A methionine on a β-strand is the landmark of this site: it offers a binder both a greasy side chain to lean on and backbone atoms to hydrogen-bond with. It belongs to a putative endonuclease from Bacteroidota, possibly just one domain of it, and the binder is a nanobody. All the structures here are computed, and so are the verdicts on binding; nothing is measured.

The target: MWAFLIFSTFSMKEFYVYAIKSLERNYIYVGMTDNPERRFDEHNSGKGKATKPYAPFRMIFLEKVGPREAARKREKYLKSGVGKEFLRNLI

The starting nanobody, numbered straight along its chain: QVQLQESGGGLVQAGGSLRLSCTASGRTSRIYAMGWFRQAPGKDREFVAAINWRSGSTDNAGSVKGRFTISRDNAKNTVYLQMNSLKPEDTAVYYCAATLTSNYVYEQAYLYWGQGTQVTVSS

Backbone model:
């Protein structure tokens, strides 16, 4: 029954894709995470190296995707020019 | 982190009214919007209404426009769904939910969910 236990642990994590918008600068950051609230707090407290100069942020997009690889695909789309334009229309 | 508790469900005759309540507790300062979703037997869960926590702006699904009104009481951390002119097709489990983000018509944007409250509309 080792395969059953391994299969069960594979299904535990849910991944999200998110976008945050700087309140002060014209800057949108896209990421993925299994814990959106913690990650948002990290960005707003200056713990994101790339995003620190642009804090504070508002979350403008959140989507539960599920598997890590699916979330990575969705993240890549939102980081693209077309994806960024979609996000700008949410502002 | 955030707990949501619904109340106010029950049995009502068609044409009648109910008011659902949802109280949020815990780390509520990050909530951008709260909303209601419903799931009828054998169907996917669908958006009903949402309210922006700070501005009070609301959005309703087309199927309930003019019949349902979402509102809030900031002092009580509570949102309400006033359901008027109820129809048998409104029969469902109603879920309160909360999101951190402005794309609040999409179920997948919601992080926190209540346990649901049953609404049954008899013909």

That methionine is the target's Met59, in a strand running from Arg58 to Lys64. The site also takes in Tyr16 and a helix bearing Pro36, Glu37, Phe40 and Asp41. The nanobody's CDR3 loop follows the strand and reaches over to the helix, while its CDR1 arginines, Arg27 and Arg30, pair with the target's Asp41. Each mutant is built from the best design so far, the reference, and judged against it.

Bottom line on tyrosine 32 to tryptophan, in CDR1: predicted binding is about the same. Tyr32 has no steady contact with the target, and the larger ring reaches the target's Arg58. That extra touch brings no clear gain, so tyrosine stays.

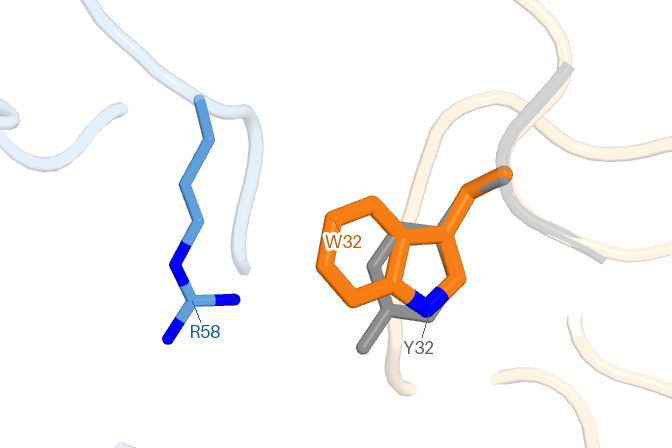
Tyrosine 32 to tryptophan beside the target's Arg58, with the old side chain gray, the new one orange and target residues blue. In every panel, a dashed line is a polar contact in that particular model; the text counts only contacts that most of the models share.

The predicted effect of arginine 30 to lysine plus tyrosine 106 to leucine is a large improvement. Lys30 keeps the arginine's salt bridge to the target's Asp41. In CDR3, Leu106 rests against the target's Glu63, where tyrosine had no lasting contact. The binder's Ser102 gains a backbone-to-backbone hydrogen bond with Met59, while its Thr101 gives up a bond to Ile60 and packing against Phe61. The loop seems to settle differently, but neither mutation can claim the credit alone. Both enter the reference.

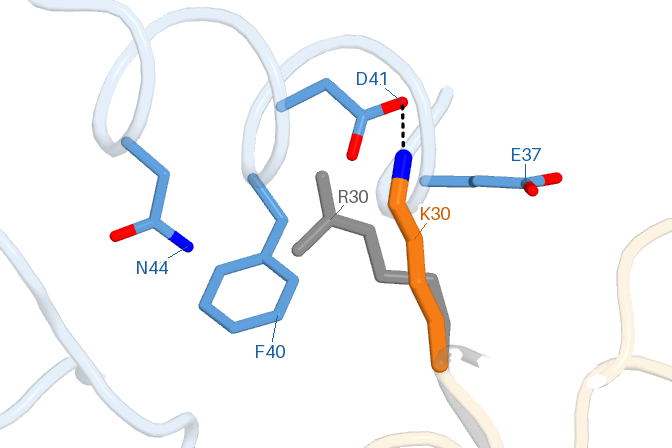
Arginine 30 to lysine, with the target's Glu37, Phe40, Asp41 and Asn44.

Here's the deal with leucine 100 to isoleucine plus serine 102 to threonine, both in CDR3: the mutant is predicted to bind far worse. Position 100 moves from the target's Glu37 to Met59, and Thr102 adds a bond to the Ile60 backbone. Further along, though, the binder's Asn103 and Leu106 lose their hold on the strand. The pair is dropped.

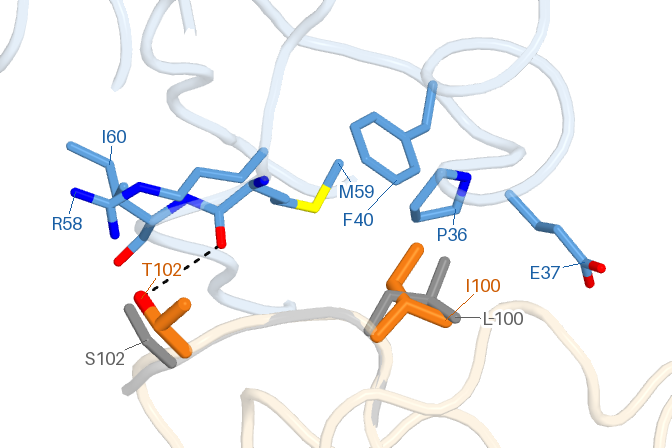
Leucine 100 to isoleucine and serine 102 to threonine, with the target's Pro36, Glu37, Phe40 and Arg58 to Ile60.

Leucine 100 to isoleucine alone improves predicted binding. Where leucine touched Glu37, isoleucine nestles against the target's Pro36, Phe40 and Met59. Branching closer to the backbone appears to suit this hydrophobic patch between helix and strand. It also points to Thr102 as the trouble in the previous mutant. Ile100 joins the reference.

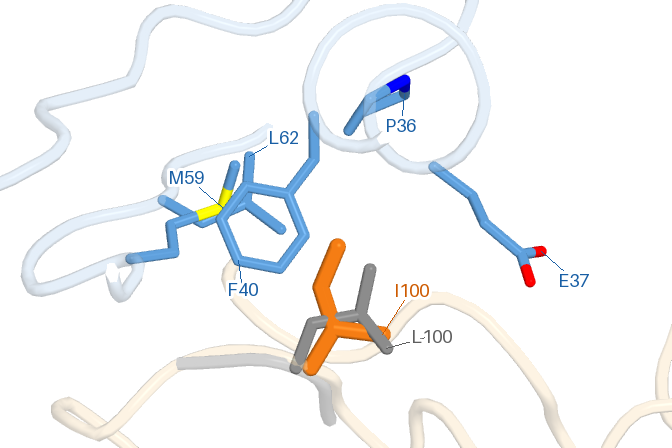
Leucine 100 to isoleucine among the target's Pro36, Glu37, Phe40, Met59 and Leu62.

The computed effect of serine 102 to threonine with leucine 111 to tryptophan is a steep reduction. In the reference, Ser102 bonds to the target's Met59 backbone, and Leu111, in CDR3, fits against its Tyr16, Pro36 and Leu62. The mutant has no dependable docked arrangement. Tryptophan may be too bulky, but the threonine is already suspect.

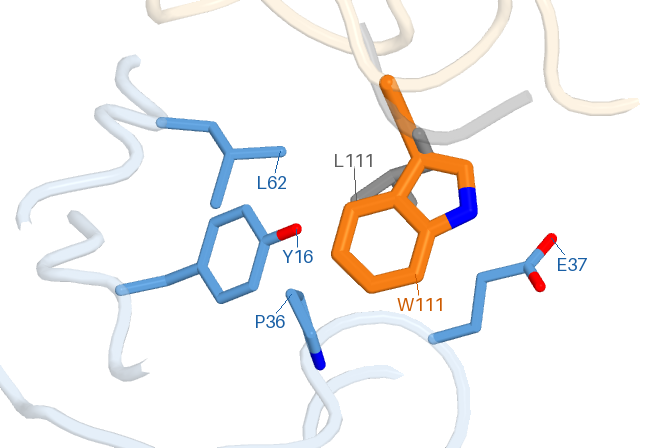
Leucine 111 to tryptophan, with the target's Tyr16, Pro36, Glu37 and Leu62.

Isoleucine 100 to valine together with leucine 111 to tyrosine is also predicted to bind far worse. Both original residues touch the target's Pro36 and its hydrophobic neighbours; one shrinks and the other grows. The complex cannot be modelled reliably, and this mutant cannot tell us which change is responsible.

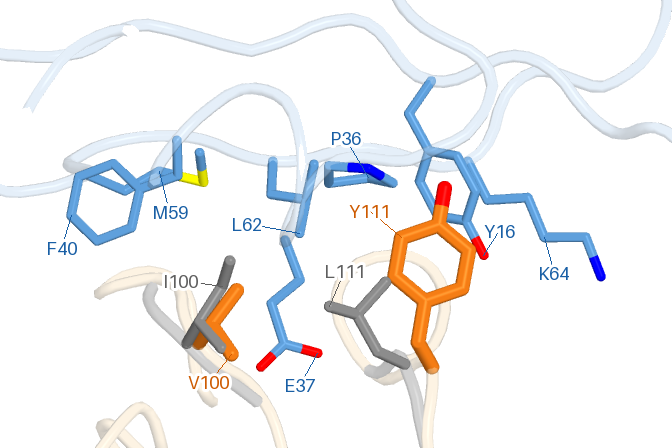
Isoleucine 100 to valine and leucine 111 to tyrosine, laid onto the earlier design's pose near the target's Tyr16, Pro36, Phe40, Met59 and Leu62.

Bottom line on leucine 111 to asparagine: much poorer predicted binding, with no trustworthy placement on the target. Asparagine is close to leucine in size, but polar. The target's Tyr16, Pro36 and Leu62 probably make poor company for an amide that needs hydrogen-bond partners.

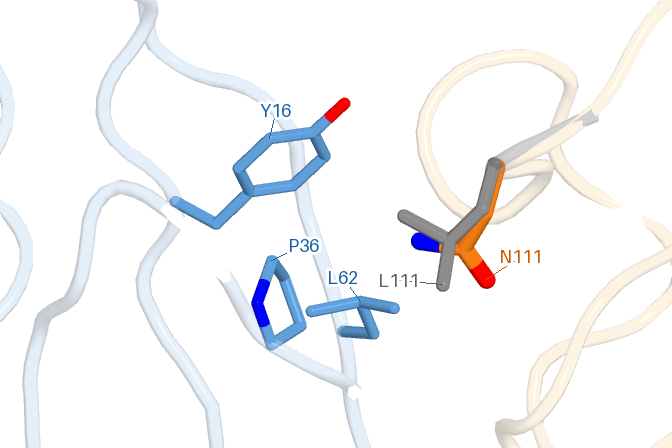
Leucine 111 to asparagine, laid onto the earlier design's pose by the target's Tyr16, Pro36 and Leu62.

The effect of threonine 101 to asparagine plus alanine 109 to phenylalanine, both in CDR3, is a large predicted loss. Thr101 normally bonds to the target's backbone at Met59 and Phe61 while touching Met59 and Leu62, and little Ala109 also sits against Leu62. The mutant's position is uncertain. Altered hydrogen bonding, crowding by the ring, or both could be at work.

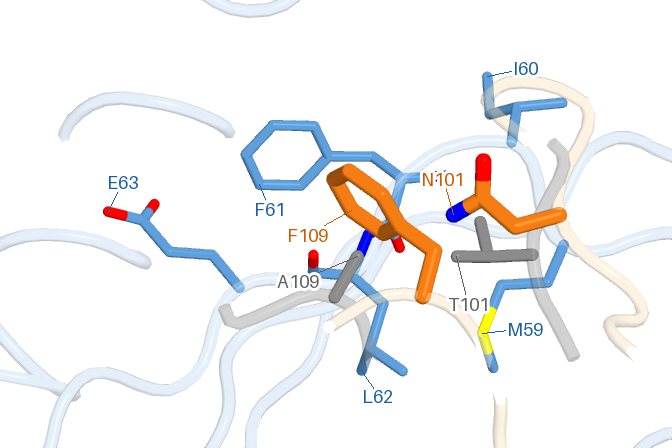
Threonine 101 to asparagine and alanine 109 to phenylalanine along the target's Met59 to Glu63.

With tyrosine 112 to arginine, at the end of CDR3, the nanobody is expected to bind about as well as before. A hydrogen bond to the target's Glu37 becomes a salt bridge, and the binder's Leu111 now touches Glu37 too. Charge pairs often gain little once the cost of shedding water is paid, which may be the case here. The reference keeps Tyr112.

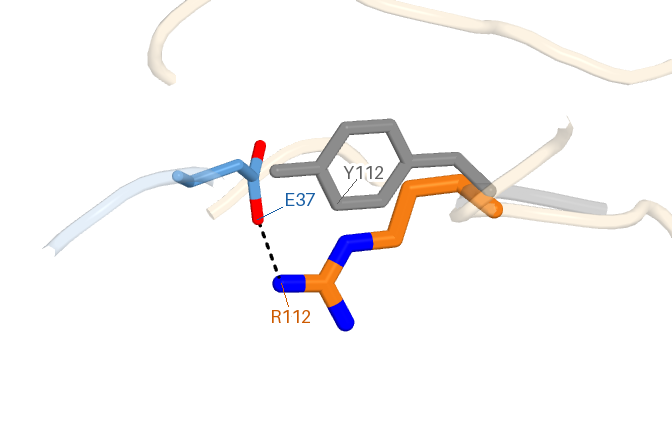
Tyrosine 112 to arginine beside the target's Glu37.

Asparagine 103 to glycine gives much poorer predicted binding. This CDR3 asparagine lies against the target's Phe61 and hydrogen-bonds to the Leu62 backbone. Glycine removes the side chain and likely loosens the loop, and no convincing complex emerges.

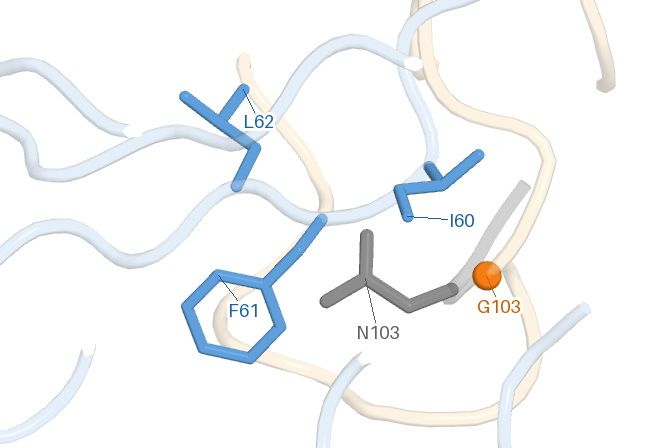
Asparagine 103 to glycine, with the target's Ile60, Phe61 and Leu62.

The modelled effect of serine 102 to glycine is a sharp reduction. The backbone bond to the target's Met59 is gone, and Gly102 only grazes Met59 and Ile60. The binder's Ile100 also comes away from Pro36 and Phe40. Glycine has the backbone atoms for that bond, so its flexibility is the likelier problem.

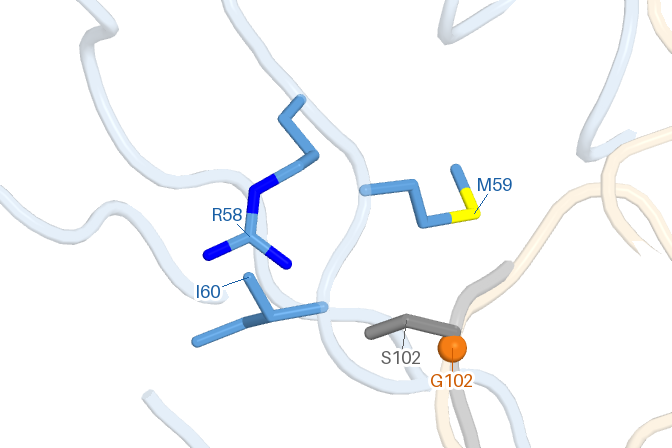
Serine 102 to glycine, with the target's Arg58, Met59 and Ile60.

Here's the deal with leucine 111 to tyrosine by itself: it is predicted to bind far worse. Leucine's fit against the target's Tyr16, Pro36 and Leu62 gives way to an unresolved docking, even with Ile100 intact. Taken with the asparagine and tryptophan mutants, this suggests a spot that needs both leucine's modest size and its nonpolar character.

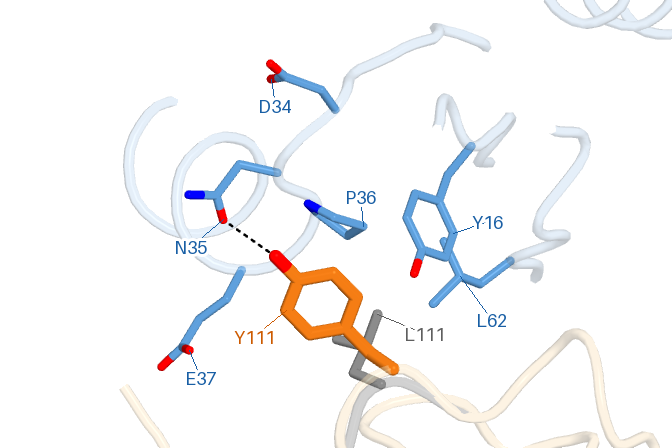
Leucine 111 to tyrosine among the target's Tyr16, Asp34 to Glu37 and Leu62.

Bottom line on leucine 106 to proline with tyrosine 112 to asparagine: poorer predicted binding. The new residues lose touch with the target's Glu63 and Glu37, respectively. The binder's Ser102 gains a hydrogen bond to Arg58, but its Asn103 and Ala109 let go of Leu62. Proline may reshape the loop and asparagine may be too short; their effects cannot be separated.

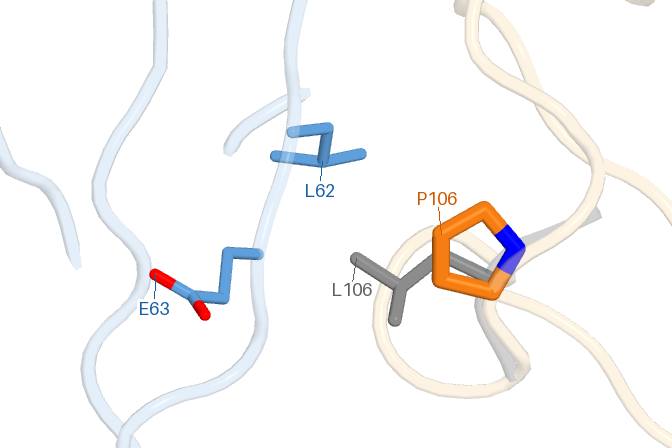
Leucine 106 to proline, with the target's Leu62 and Glu63.

The effect of lysine 30 to asparagine is a predicted improvement. Lysine made a salt bridge with the target's Asp41. Asparagine hydrogen-bonds to both Asp41 and Glu37, and lies against Glu37 and Phe40. A short amide fitted closely to the helix seems worth more here than a charge on a long, flexible arm. Asn30 goes into the reference.

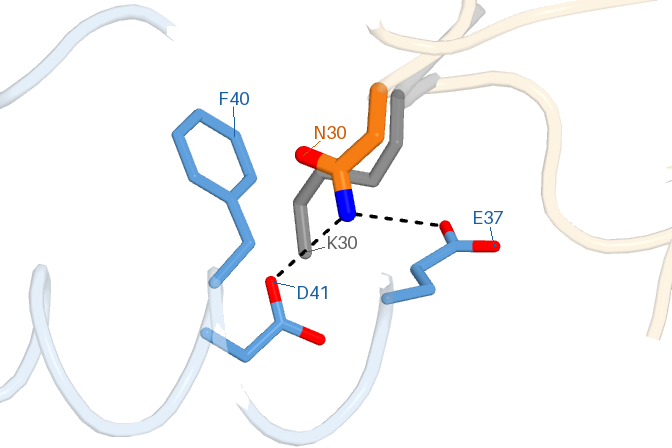
Lysine 30 to asparagine, with the target's Glu37, Phe40 and Asp41.

Serine 102 to glycine, now alongside Asn30, is expected to bind worse, though the drop is milder than before. This time the backbone bond to the target's Met59 survives, so the contacts do not explain the loss. A floppier loop remains a possibility, and serine stays.

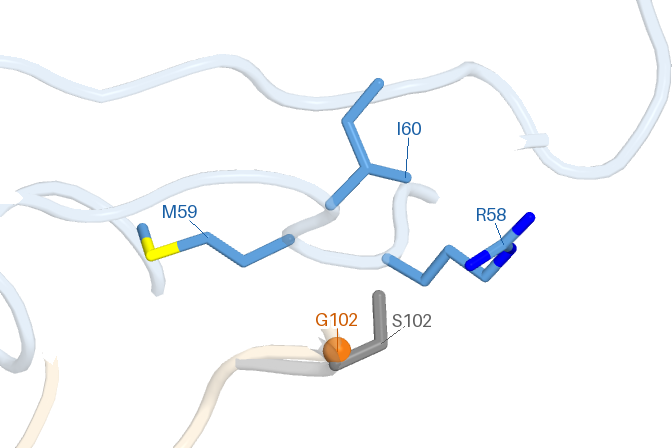
Serine 102 to glycine near the target's Arg58, Met59 and Ile60.

Arginine 27 to glycine plus isoleucine 100 to valine gives much poorer predicted binding. Glycine cannot make Arg27's salt bridge to the target's Asp41, and valine has less bulk for the space bounded by Pro36, Glu37, Phe40 and Met59. With no reliable model of the complex, either could be to blame.

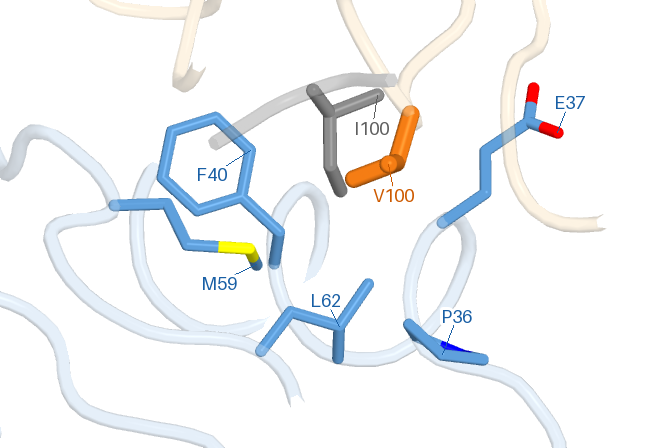
Isoleucine 100 to valine among the target's Pro36, Glu37, Phe40, Met59 and Leu62.

The computed effect of asparagine 30 to proline with serine 102 to lysine is a large reduction. Pro30 still touches the target's Glu37 but loses the amide's hydrogen bonds and the Phe40 contact, and the binder's Ile100 slips off Glu37. Lys102 keeps the Met59 bond, touches Ile60 and bonds to the Leu90 backbone, yet brings its positive charge close to the target's Arg58. Lost bonds and repulsion may both contribute.

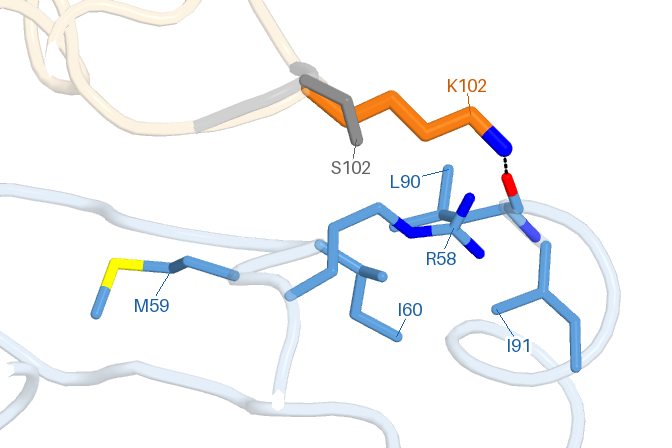
Serine 102 to lysine, with the target's Arg58 to Ile60, Leu90 and Ile91.

Here's the deal with glutamine 108 to aspartate plus alanine 109 to leucine, in CDR3: the prediction is far weaker binding. Gln108 lay against the target's Glu63 and Lys64, with a backbone bond to Lys64, whereas Asp108 merely brushes Leu62. Position 109 shifts from Leu62 to Phe61. New contacts form at binder positions 100 to 102, but Asn30 and Ile100 lose part of their grip on the helix. An acid near Glu63 or extra bulk at 109 could be displacing the nanobody. Neither is kept.

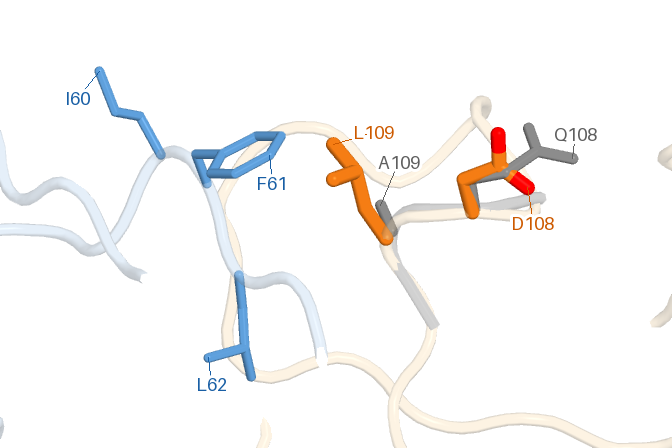
Glutamine 108 to aspartate and alanine 109 to leucine by the target's Ile60 to Leu62, with the old binder laid onto the new pose.

The best design overall carries arginine 30 to asparagine, leucine 100 to isoleucine and tyrosine 106 to leucine. Its interface is confidently modelled, and it is predicted to bind far better than the start.

Its sequence: QVQLQESGGGLVQAGGSLRLSCTASGRTSNIYAMGWFRQAPGKDREFVAAINWRSGSTDNAGSVKGRFTISRDNAKNTVYLQMNSLKPEDTAVYYCAATITSNYVLEQAYLYWGQGTQVTVSS

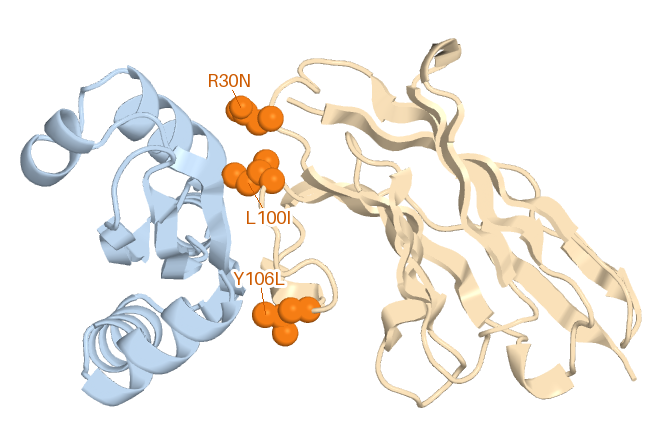
The final complex, with the target pale blue, the binder pale orange and side chains that differ from the start as orange spheres.

So what does this target want? Along its strand, the predictions favor a loop that hydrogen-bonds to the backbone through Thr101, Ser102, Asn103 and Gln108, with Leu106 and a small Ala109 resting alongside. Serine is preferred at 102 and asparagine at 103; support for the others comes from contacts and paired mutations.

Between strand and helix, they favor well-fitted aliphatic side chains: Ile100 against the target's Pro36, Phe40 and Met59, and Leu111 against its Tyr16, Pro36 and Leu62. At the helix's acidic Glu37 and Asp41, they favor hydrogen-bond donors, notably a short amide at binder position 30, with Arg27 supplying a salt bridge and either tyrosine or arginine serving at 112.

They argue against glycine at 102 or 103 and against polar or aromatic replacements at 111. More tentatively, they discourage threonine or lysine at 102, valine at 100, bulk at 109, an acid at 108 and proline at 30 or 106.